# Designing a minibinder against a gammaproteobacterial helicase

Target sequence: MKFKLLLWALGFMMKRASRKNPTFQKTLEGQDLTFQLSSKDGVARHYIVKGKQVYPVAGTTTEPTFELSFSSATKGFEILTAKNTQEAFMRGVQEQNIVATGDLSKVMWFQTMTRAMKG

Starting binder: DDDDDGGFLDNLFDRLYNLVEDLALAKSAGDRELQDRILARIREAADDPRARRRFRFFVRFAERIRAQQ

Co-folded model of the target and the binder:
Amino acid sequence: MKFKLLLWALGFMMKRASRKNPTFQKTLEGQDLTFQLSSKDGVARHYIVKGKQVYPVAGTTTEPTFELSFSSATKGFEILTAKNTQEAFMRGVQEQNIVATGDLSKVMWFQTMTRAMKG
Amino acid sequence: DDDDDGGFLDNLFDRLYNLVEDLALAKSAGDRELQDRILARIREAADDPRARRRFRFFVRFAERIRAQQ
Repeated sequence: MKFKLLLWALGFMMKRASRKNPTFQKTLEGQDLTFQLSSKDGVARHYIVKGKQVYPVAGTTTEPTFELSFSSATKGFEILTAKNTQEAFMRGVQEQNIVATGDLSKVMWFQTMTRAMKG
Repeated sequence: DDDDDGGFLDNLFDRLYNLVEDLALAKSAGDRELQDRILARIREAADDPRARRRFRFFVRFAERIRAQQ
């Protein structure tokens, strides 16, 4: 399934960027949180951010700092791989293809972090 | 003045997105007055007749951020 592989690849990329990408490293300063990416059809992964490192973990956690729940694995893949990720995220929230729960200011941090990883 | 005809909505999206990011930073910093000023700017920017319905959800999302403990 493409979304499950994508969530694994994101974990790998974030872990690598935490060691190799100075712009990404700056986004991790002072962050101590766990975030979850999931889909309603059952795909999930969470990511522990601590000590300026990222620790991806398969499956769900019970109390993430925030969660982005996609309406389906297909929508999650489309949104996370979109050319304009910022627009896809906001449209996804508007159209209820993403339900954002938890600390919404950290959801915005997530967008900054992922933009730094692509730069 | 140049290239703005095809880009009005794109420029407004970018402005609103950046304002929501600024609001999130002000929230993390605990600066309530700055949060309120930024929220007001979001509401004003989204209140253009050409864009009001399309970007109303930015206002809603910003209000959720402001209201969180």

The target is a helicase from Gammaproteobacteria, possibly a single domain of it. The site is mostly helical: one stretch runs from Gln86 to Gln94 and another from Leu104 to Arg115, with strand residue Ala100 and a loop containing Gly102 and Asp103 between them. The 69-residue binder meets this surface with its first and third helices. Residues numbered up to 69 below are the binder's, and all higher numbers are the target's.

Every structure and binding outcome here is a computer prediction, and none is a measurement. Each mutant is made from, and compared with, the best design so far, called the template.

## Around Met90 and Met108

Q: What happens with glutamate in place of Arg32 and tyrosine in place of Phe61? Arg32, in helix 2, has no lasting target contact, while Phe61, in helix 3, rests against Met90 and Met108.

A: The mutant underperforms badly in silico and cannot be placed reliably on the target. Burying a hydroxyl between methionines could be costly, but the charge reversal at 32 may also contribute.

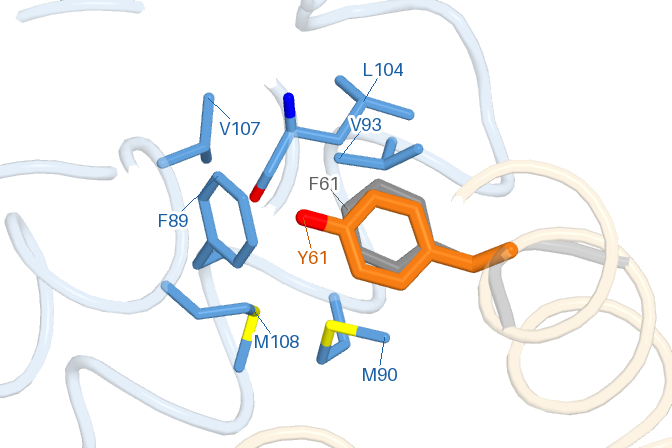
Tyrosine in place of Phe61, overlaid on the template's pose near Met90 and Met108, with the old side chain gray, the new one orange and target residues blue. These views use one predicted model apiece and draw its polar contacts as dashes; the text follows the consensus of the predictions, so the two can differ.

Q: In helix 1, Glu21 forms a salt bridge with Arg115 and Ser28 grazes Ser105. In helix 3, Phe58 lies against Met90. How does the binder fare with glutamine in place of Glu21, glutamate in place of Ser28 and arginine in place of Phe58?

A: The combination is computed to be very unfavorable, with no trustworthy binding mode. A charged arginine beside nonpolar Met90 is a plausible cause, though it cannot be separated from the other mutations.

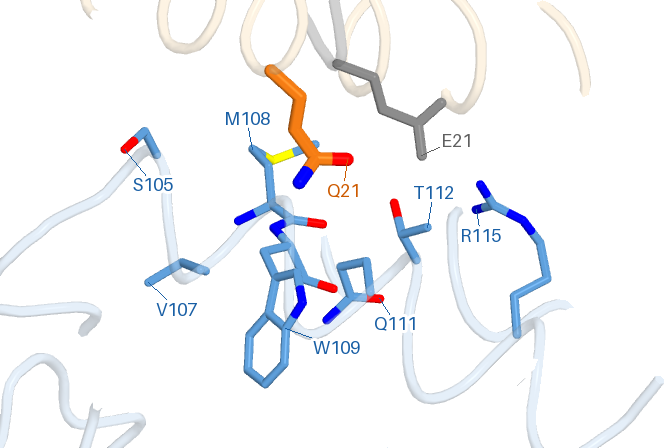
Glutamine in place of Glu21, overlaid on the template's pose near Met108, Thr112 and Arg115.

Q: Tyr17, in helix 1, reaches across Gln86, Met90, Met108 and Gln111. What follows from valine in place of Tyr17, along with tyrosine in place of Glu21, the partner of Arg115?

A: This mutant falls far below the template in silico, and its position is uncertain. Valine is probably too short to span both target stretches, although the new ring at 21 might also fit poorly.

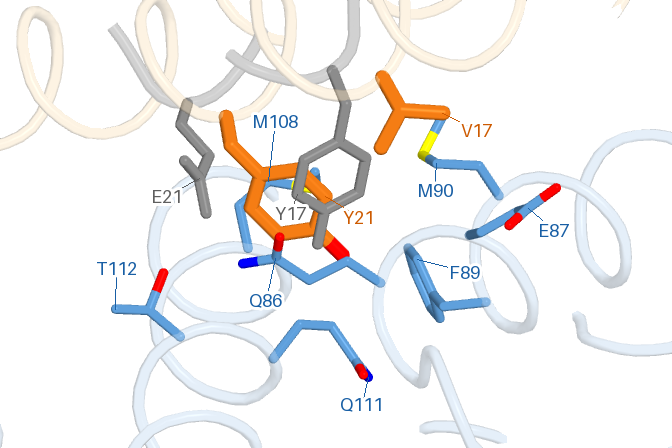
Valine in place of Tyr17 and tyrosine in place of Glu21, with Gln86, Met90, Met108 and Gln111.

Q: Lys27, in helix 1, leans on Ser105, and Phe58 on Met90. What is the effect of glutamate in place of Lys27 and leucine in place of Phe58?

A: The computed effect is strongly unfavorable, and no dependable complex emerges. Glutamate would bring negative charge toward Asp103, which may repel it. Leucine stays nonpolar but changes shape, so it could share the blame.

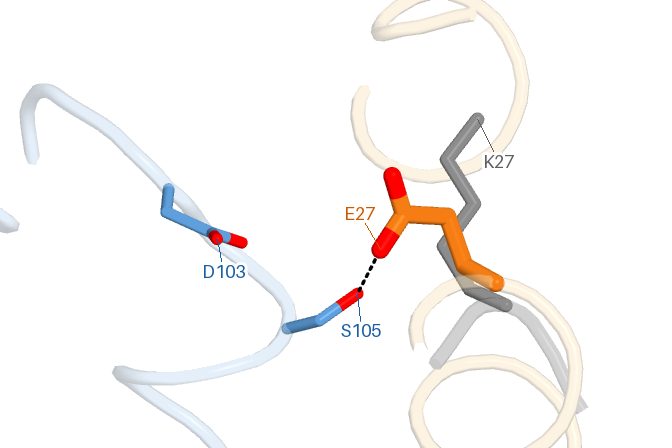
Glutamate in place of Lys27, with Asp103 and Ser105.

Q: Ala24, in helix 1, sits against Ser105 and Met108, and Phe61 against Met90 and Met108. What comes of threonine in place of Ala24 and tryptophan in place of Phe61?

A: The mutant underperforms by a wide margin in silico, without a convincing placement. Both mutations add bulk beside Met108, so crowding by either is a reasonable guess.

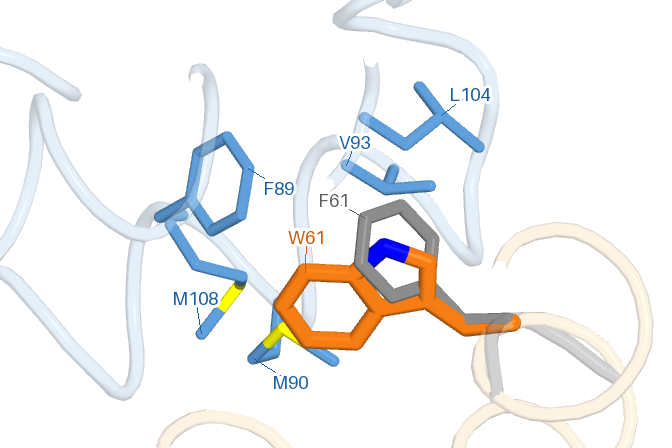
Tryptophan in place of Phe61, overlaid on the template's pose among Phe89, Met90, Val93, Leu104 and Met108.

Q: Phe57, in helix 3, covers Met90 and Gln94. What does glutamate in place of Phe57 do?

A: This single mutation is computed to be highly unfavorable and leaves the binding mode unresolved. The likely reason is that a charged group preferring water cannot replace a broad nonpolar ring over Met90.

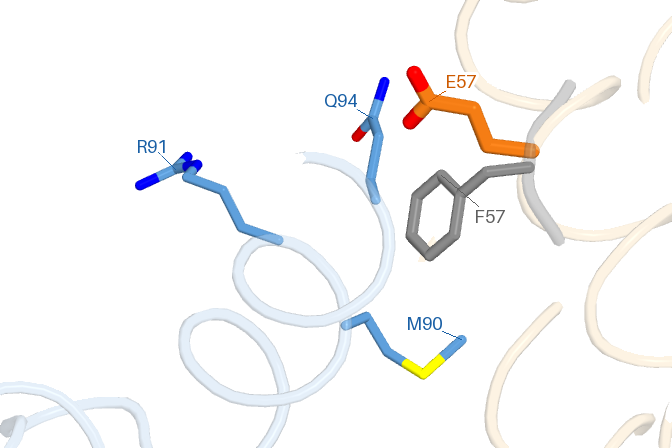
Glutamate in place of Phe57, overlaid on the template's pose near Met90, Arg91 and Gln94.

## Helix 1 and helix 3 along the site

Q: Glu21 pairs with Arg115, Ser28 only brushes Ser105, and Phe55, in helix 3, has no persistent target contact. What happens with methionine in place of Glu21, aspartate in place of Ser28 and tyrosine in place of Phe55?

A: The mutant greatly outperforms the template in silico and replaces it. Met21 gives up the salt bridge and settles against Met108 and Thr112. Asp28 makes a hydrogen bond with Ser105 and a salt bridge with Lys106, despite lying near the like-charged Asp103. Tyr55 remains out of steady contact.

Elsewhere, Tyr17 gains a hydrogen bond to Gln111, and Lys27 trades its packing on Ser105 for a salt bridge with Asp103. More nonpolar cover on Met108 and better charge pairing probably both help, but no mutation is tested alone.

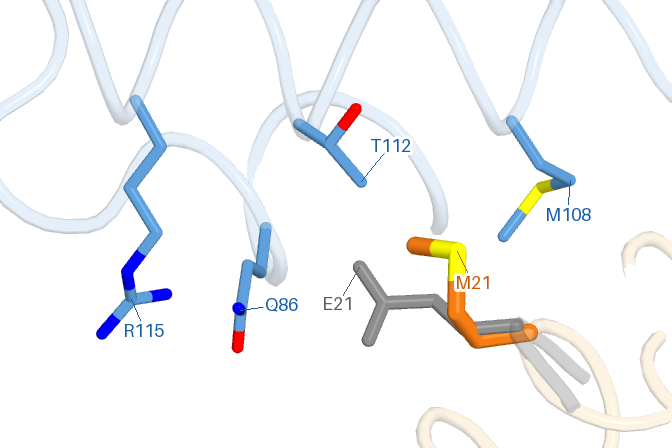
Methionine in place of Glu21, with Gln86, Met108, Thr112 and Arg115.

Q: Ala24 touches Ser105 and Met108, and Phe58 touches Met90. Arg64, in helix 3, hydrogen-bonds to the Ala100 backbone and lies along Leu104. What results from leucine in place of Ala24, tryptophan in place of Phe58 and glutamate in place of Arg64?

A: In silico, the mutant underperforms severely and has no credible position on the target. The two larger side chains may crowd the interface, and glutamate cannot donate a hydrogen bond as arginine does. Any of these could be responsible.

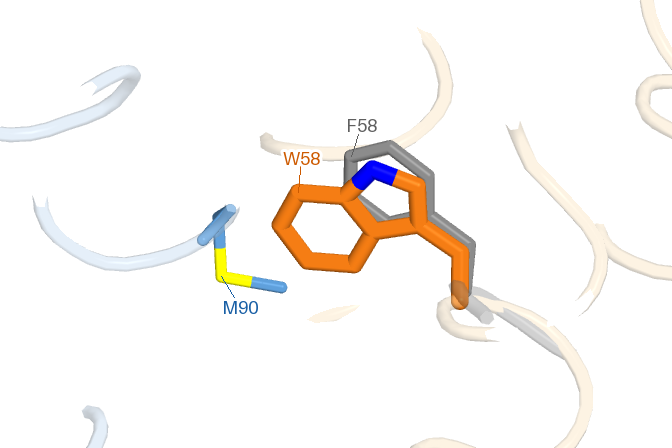
Tryptophan in place of Phe58, overlaid on the template's pose beside Met90.

Q: Tyr17 now adds a hydrogen bond with Gln111 to its broad packing, and the backbone of Arg54, in helix 3, hydrogen-bonds to Gln94. How does a mutant with leucine in place of both Tyr17 and Arg54 compare?

A: It is computed to be much less favorable, and its placement is unreliable. Leucine lacks tyrosine's reach and hydroxyl, which makes 17 the likelier culprit. A backbone bond at 54 need not depend on the side chain, though that mutation is not ruled out.

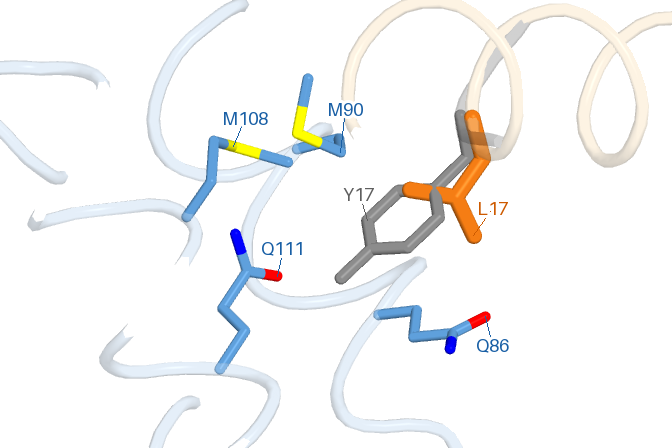
Leucine in place of Tyr17, overlaid on the template's pose near Gln86, Met90, Met108 and Gln111.

Q: Lys27 pairs with Asp103, and Ile65, in helix 3, rests on Leu104. What is the result of arginine in place of Lys27 and leucine in place of Ile65?

A: The mutant plainly underperforms in silico. Both new residues keep their predecessors' partners, but Asp28 loses its salt bridge with Lys106. The bulkier arginine may disturb this cluster of charges, or leucine may subtly change how the binder sits.

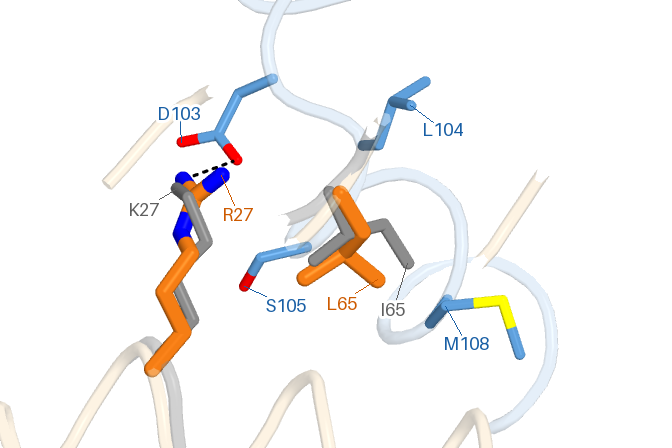
Arginine in place of Lys27 and leucine in place of Ile65, with Asp103, Leu104, Ser105 and Met108.

## The binder's loops and the surface near Met90

Q: Asp48 lies in a loop and makes no steady contact with the target. What does glutamate in place of Asp48 do?

A: The mutation is computed to be essentially neutral, and the template is kept. Glu48 has no regular partner either, and the charge is unchanged, so the target probably senses little difference.

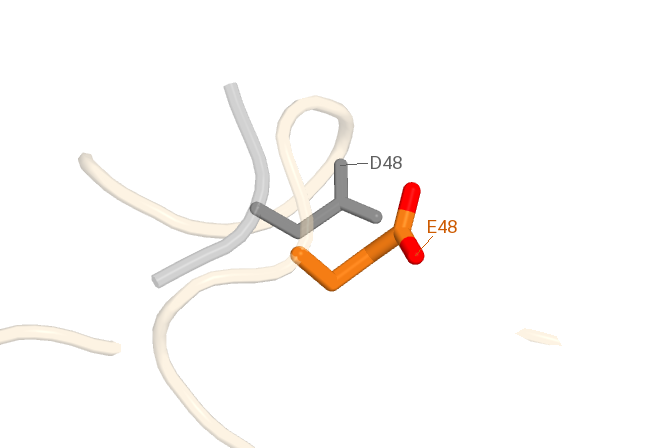
Glutamate in place of Asp48, with no target residue near enough to show.

Q: Phe58 lies against Met90. What happens with methionine in place of Phe58?

A: The mutant outperforms the template in silico and is carried forward. Met58 still touches Met90, and Phe61 now also reaches Phe89, while the backbone hydrogen bond from Arg54 to Gln94 disappears. A flexible, unbranched side chain may let helix 3 settle more snugly. Being nonpolar may not be enough here, although the earlier leucine and tryptophan came with other mutations.

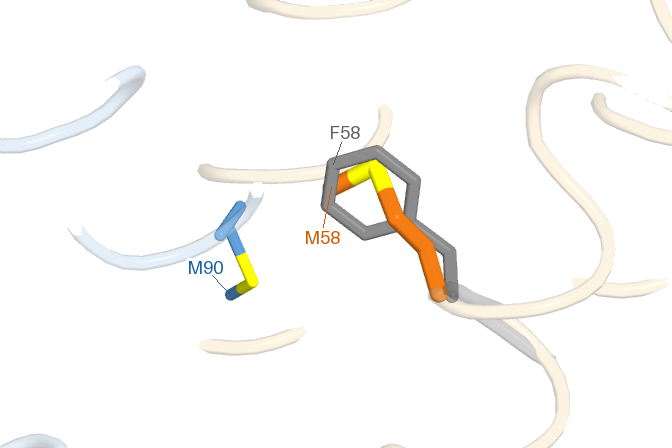
Methionine in place of Phe58, beside Met90.

Q: Its neighbor Phe57 covers Met90 and Gln94. What is the effect of valine in place of Phe57?

A: The computed effect is very unfavorable. Val57 touches Val93 and Gln94 but no longer reaches Met90. Together with the glutamate mutant, this suggests that the position needs a side chain that is both large and nonpolar.

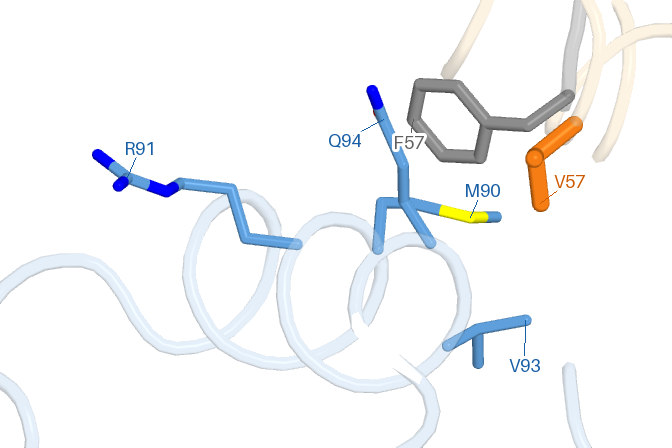
Valine in place of Phe57, with Met90, Arg91, Val93 and Gln94.

Q: Asp3, in the acidic N-terminal tail, has no lasting target contact. What comes of alanine in place of Asp3?

A: The mutant performs about level with the template in silico and is not adopted. Ala3 also stays clear of the target, so one charge in this tail appears to matter little.

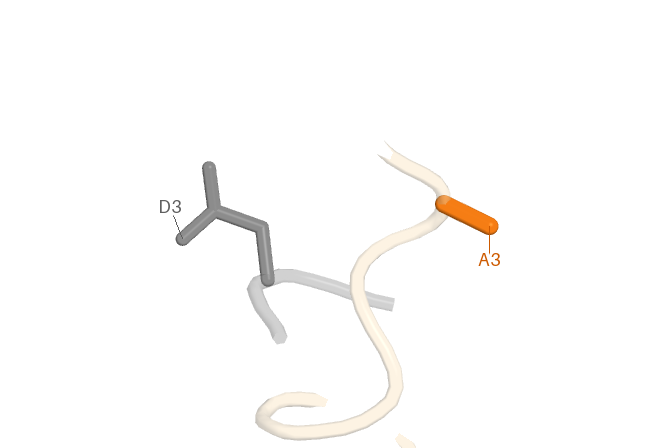
Alanine in place of Asp3, with the old binder overlaid on the new pose and no target residue near enough to show.

## Across the two target stretches

Q: In helix 1, Asp10 has no steady partner and Val20 touches Met108. How does the binder fare with lysine in place of Asp10 and isoleucine in place of Val20?

A: The pair is computed to be favorable, and this mutant becomes the template. Lys10 forms a salt bridge with Glu87, while Ile20 keeps the contact with Met108. The complementary charge and the extra carbon against the methionine could each help, and their shares are unknown.

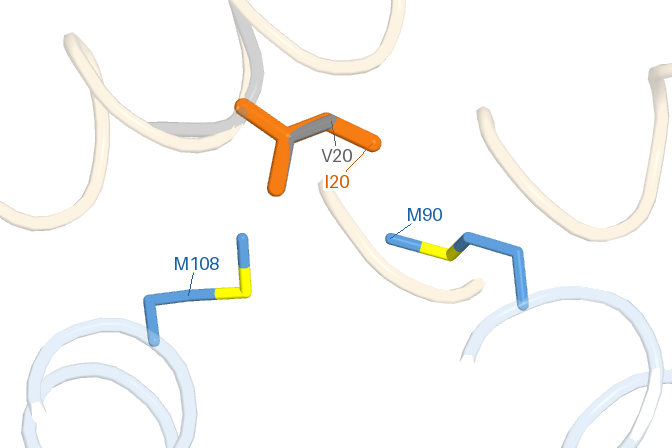
Isoleucine in place of Val20, with Met90 and Met108.

Q: Tyr17 spans Gln86, Met90, Met108 and Gln111. Gln68, at the end of helix 3, rests on Leu104 and hydrogen-bonds to the backbone of Gly102 and Leu104. What follows from isoleucine in place of Tyr17 and tyrosine in place of Gln68?

A: The mutant underperforms heavily in silico, and the binder shifts on the target. Ile17 keeps only Gln86 and Met90, while Tyr68 lies against Gly102 and Asp103 without the backbone hydrogen bonds. Phe13 also loses Gln86, Met21 loses Thr112, and Lys27 loses its salt bridge with Asp103. Two anchors seem to loosen at once. Valine, leucine and isoleucine at 17 all appear in poor mutants, which points to a need for tyrosine's reach, though none is tested alone.

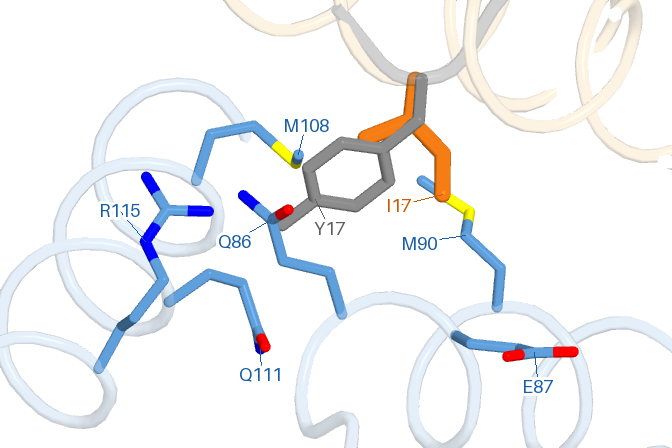
Isoleucine in place of Tyr17, with Gln86, Met90, Met108 and Gln111.

Q: Phe61 now contacts Phe89, Met90 and Met108. What does methionine in place of Phe61 do?

A: It is computed to be strongly unfavorable. Met61 touches Met90 and Val93 but loses Phe89 and Met108. Arg64 loses its hydrogen bond to Ala100, and Asp28 is no longer close to Asp103. The flat ring probably ties the two target stretches together. Since the tyrosine and tryptophan mutants also fare poorly, albeit with other mutations, the space may be closely matched to phenylalanine.

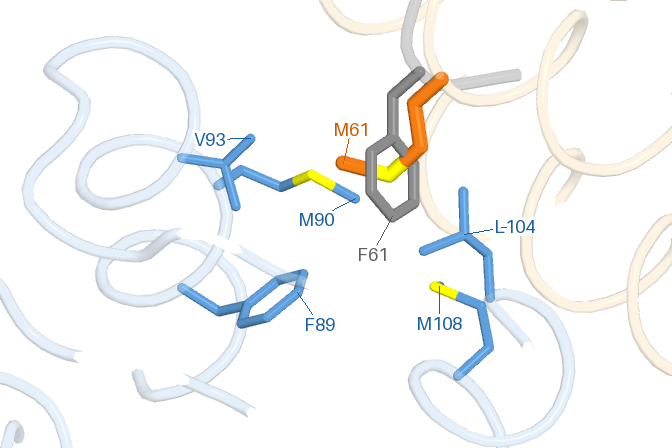
Methionine in place of Phe61, among Phe89, Met90, Val93, Leu104 and Met108.

Q: Ile20 rests on Met108. What happens with alanine in place of Ile20?

A: The mutant underperforms sharply in silico. Ala20 hardly reaches Met108 and probably leaves a gap that valine or isoleucine can fill.

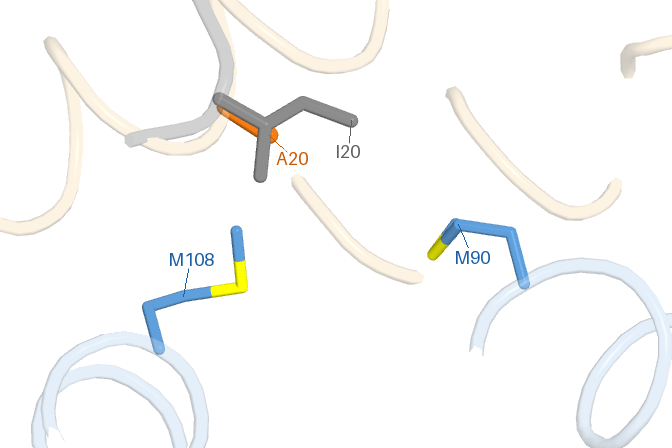
Alanine in place of Ile20, with Met90 and Met108.

Q: Phe13, in helix 1, lies over Gln86, Glu87 and Met90. Arg54 is near the like-charged Arg91, and Met58 touches Met90. What results from glutamate in place of both Phe13 and Arg54, with valine in place of Met58?

A: The set is computed to be very unfavorable, and no reliable binding mode is found. Glu54 might complement Arg91, but Glu13 would put negative charge beside Glu87, and both Glu13 and Val58 would likely leave Met90 less covered. The separate effects cannot be resolved.

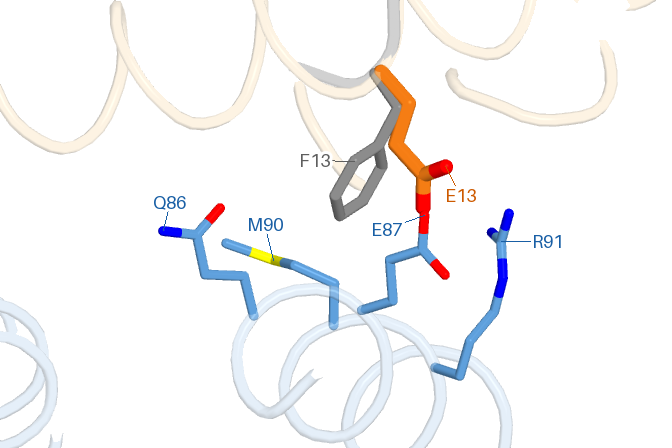
Glutamate in place of Phe13, overlaid on the template's pose near Gln86, Glu87, Met90 and Arg91.

## What the target wants from a binder

The best design carries Lys10, Ile20, Met21, Asp28, Tyr55 and Met58. It far outperforms the starting binder in silico, and its interface is predicted with confidence.

Final sequence: DDDDDGGFLKNLFDRLYNLIMDLALAKDAGDRELQDRILARIREAADDPRARRRYRFMVRFAERIRAQQ

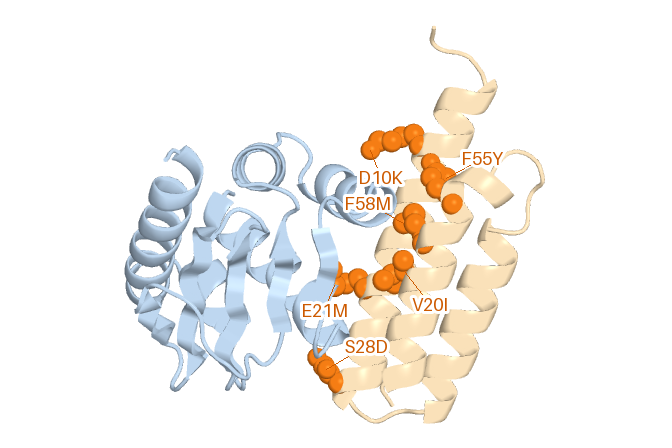
The whole final complex, with the target pale blue, the binder pale orange and the side chains that differ from the start shown as orange spheres.

Above all, the predictions favor close nonpolar cover over Met90 and Met108. Single mutations give the firmest evidence: phenylalanine at 57 and 61, flexible methionine at 58, and a side chain larger than alanine, such as isoleucine, at 20. Combined mutations suggest keeping Phe13 over Met90, Tyr17 across both stretches, Met21 against Met108 and Thr112, and a small alanine at 24.

Around this center, the favored design matches the target's charges, with Lys10 toward Glu87, Lys27 toward Asp103 and Asp28 toward Lys106. At the end of helix 3, Arg64 and Gln68 hydrogen-bond to the target's backbone and join Ile65 against Leu104. The starting salt bridge to Arg115 appears dispensable, and the mutations tried at loop positions 3 and 48 make little difference.

The predictions argue against shrinking the side chains at 20 or 57, replacing the ring at 61, or putting charge against Met90. More tentatively, they also disfavor a shorter aliphatic residue at 17, extra bulk at 24, 58 or 61, and an acidic residue at 27.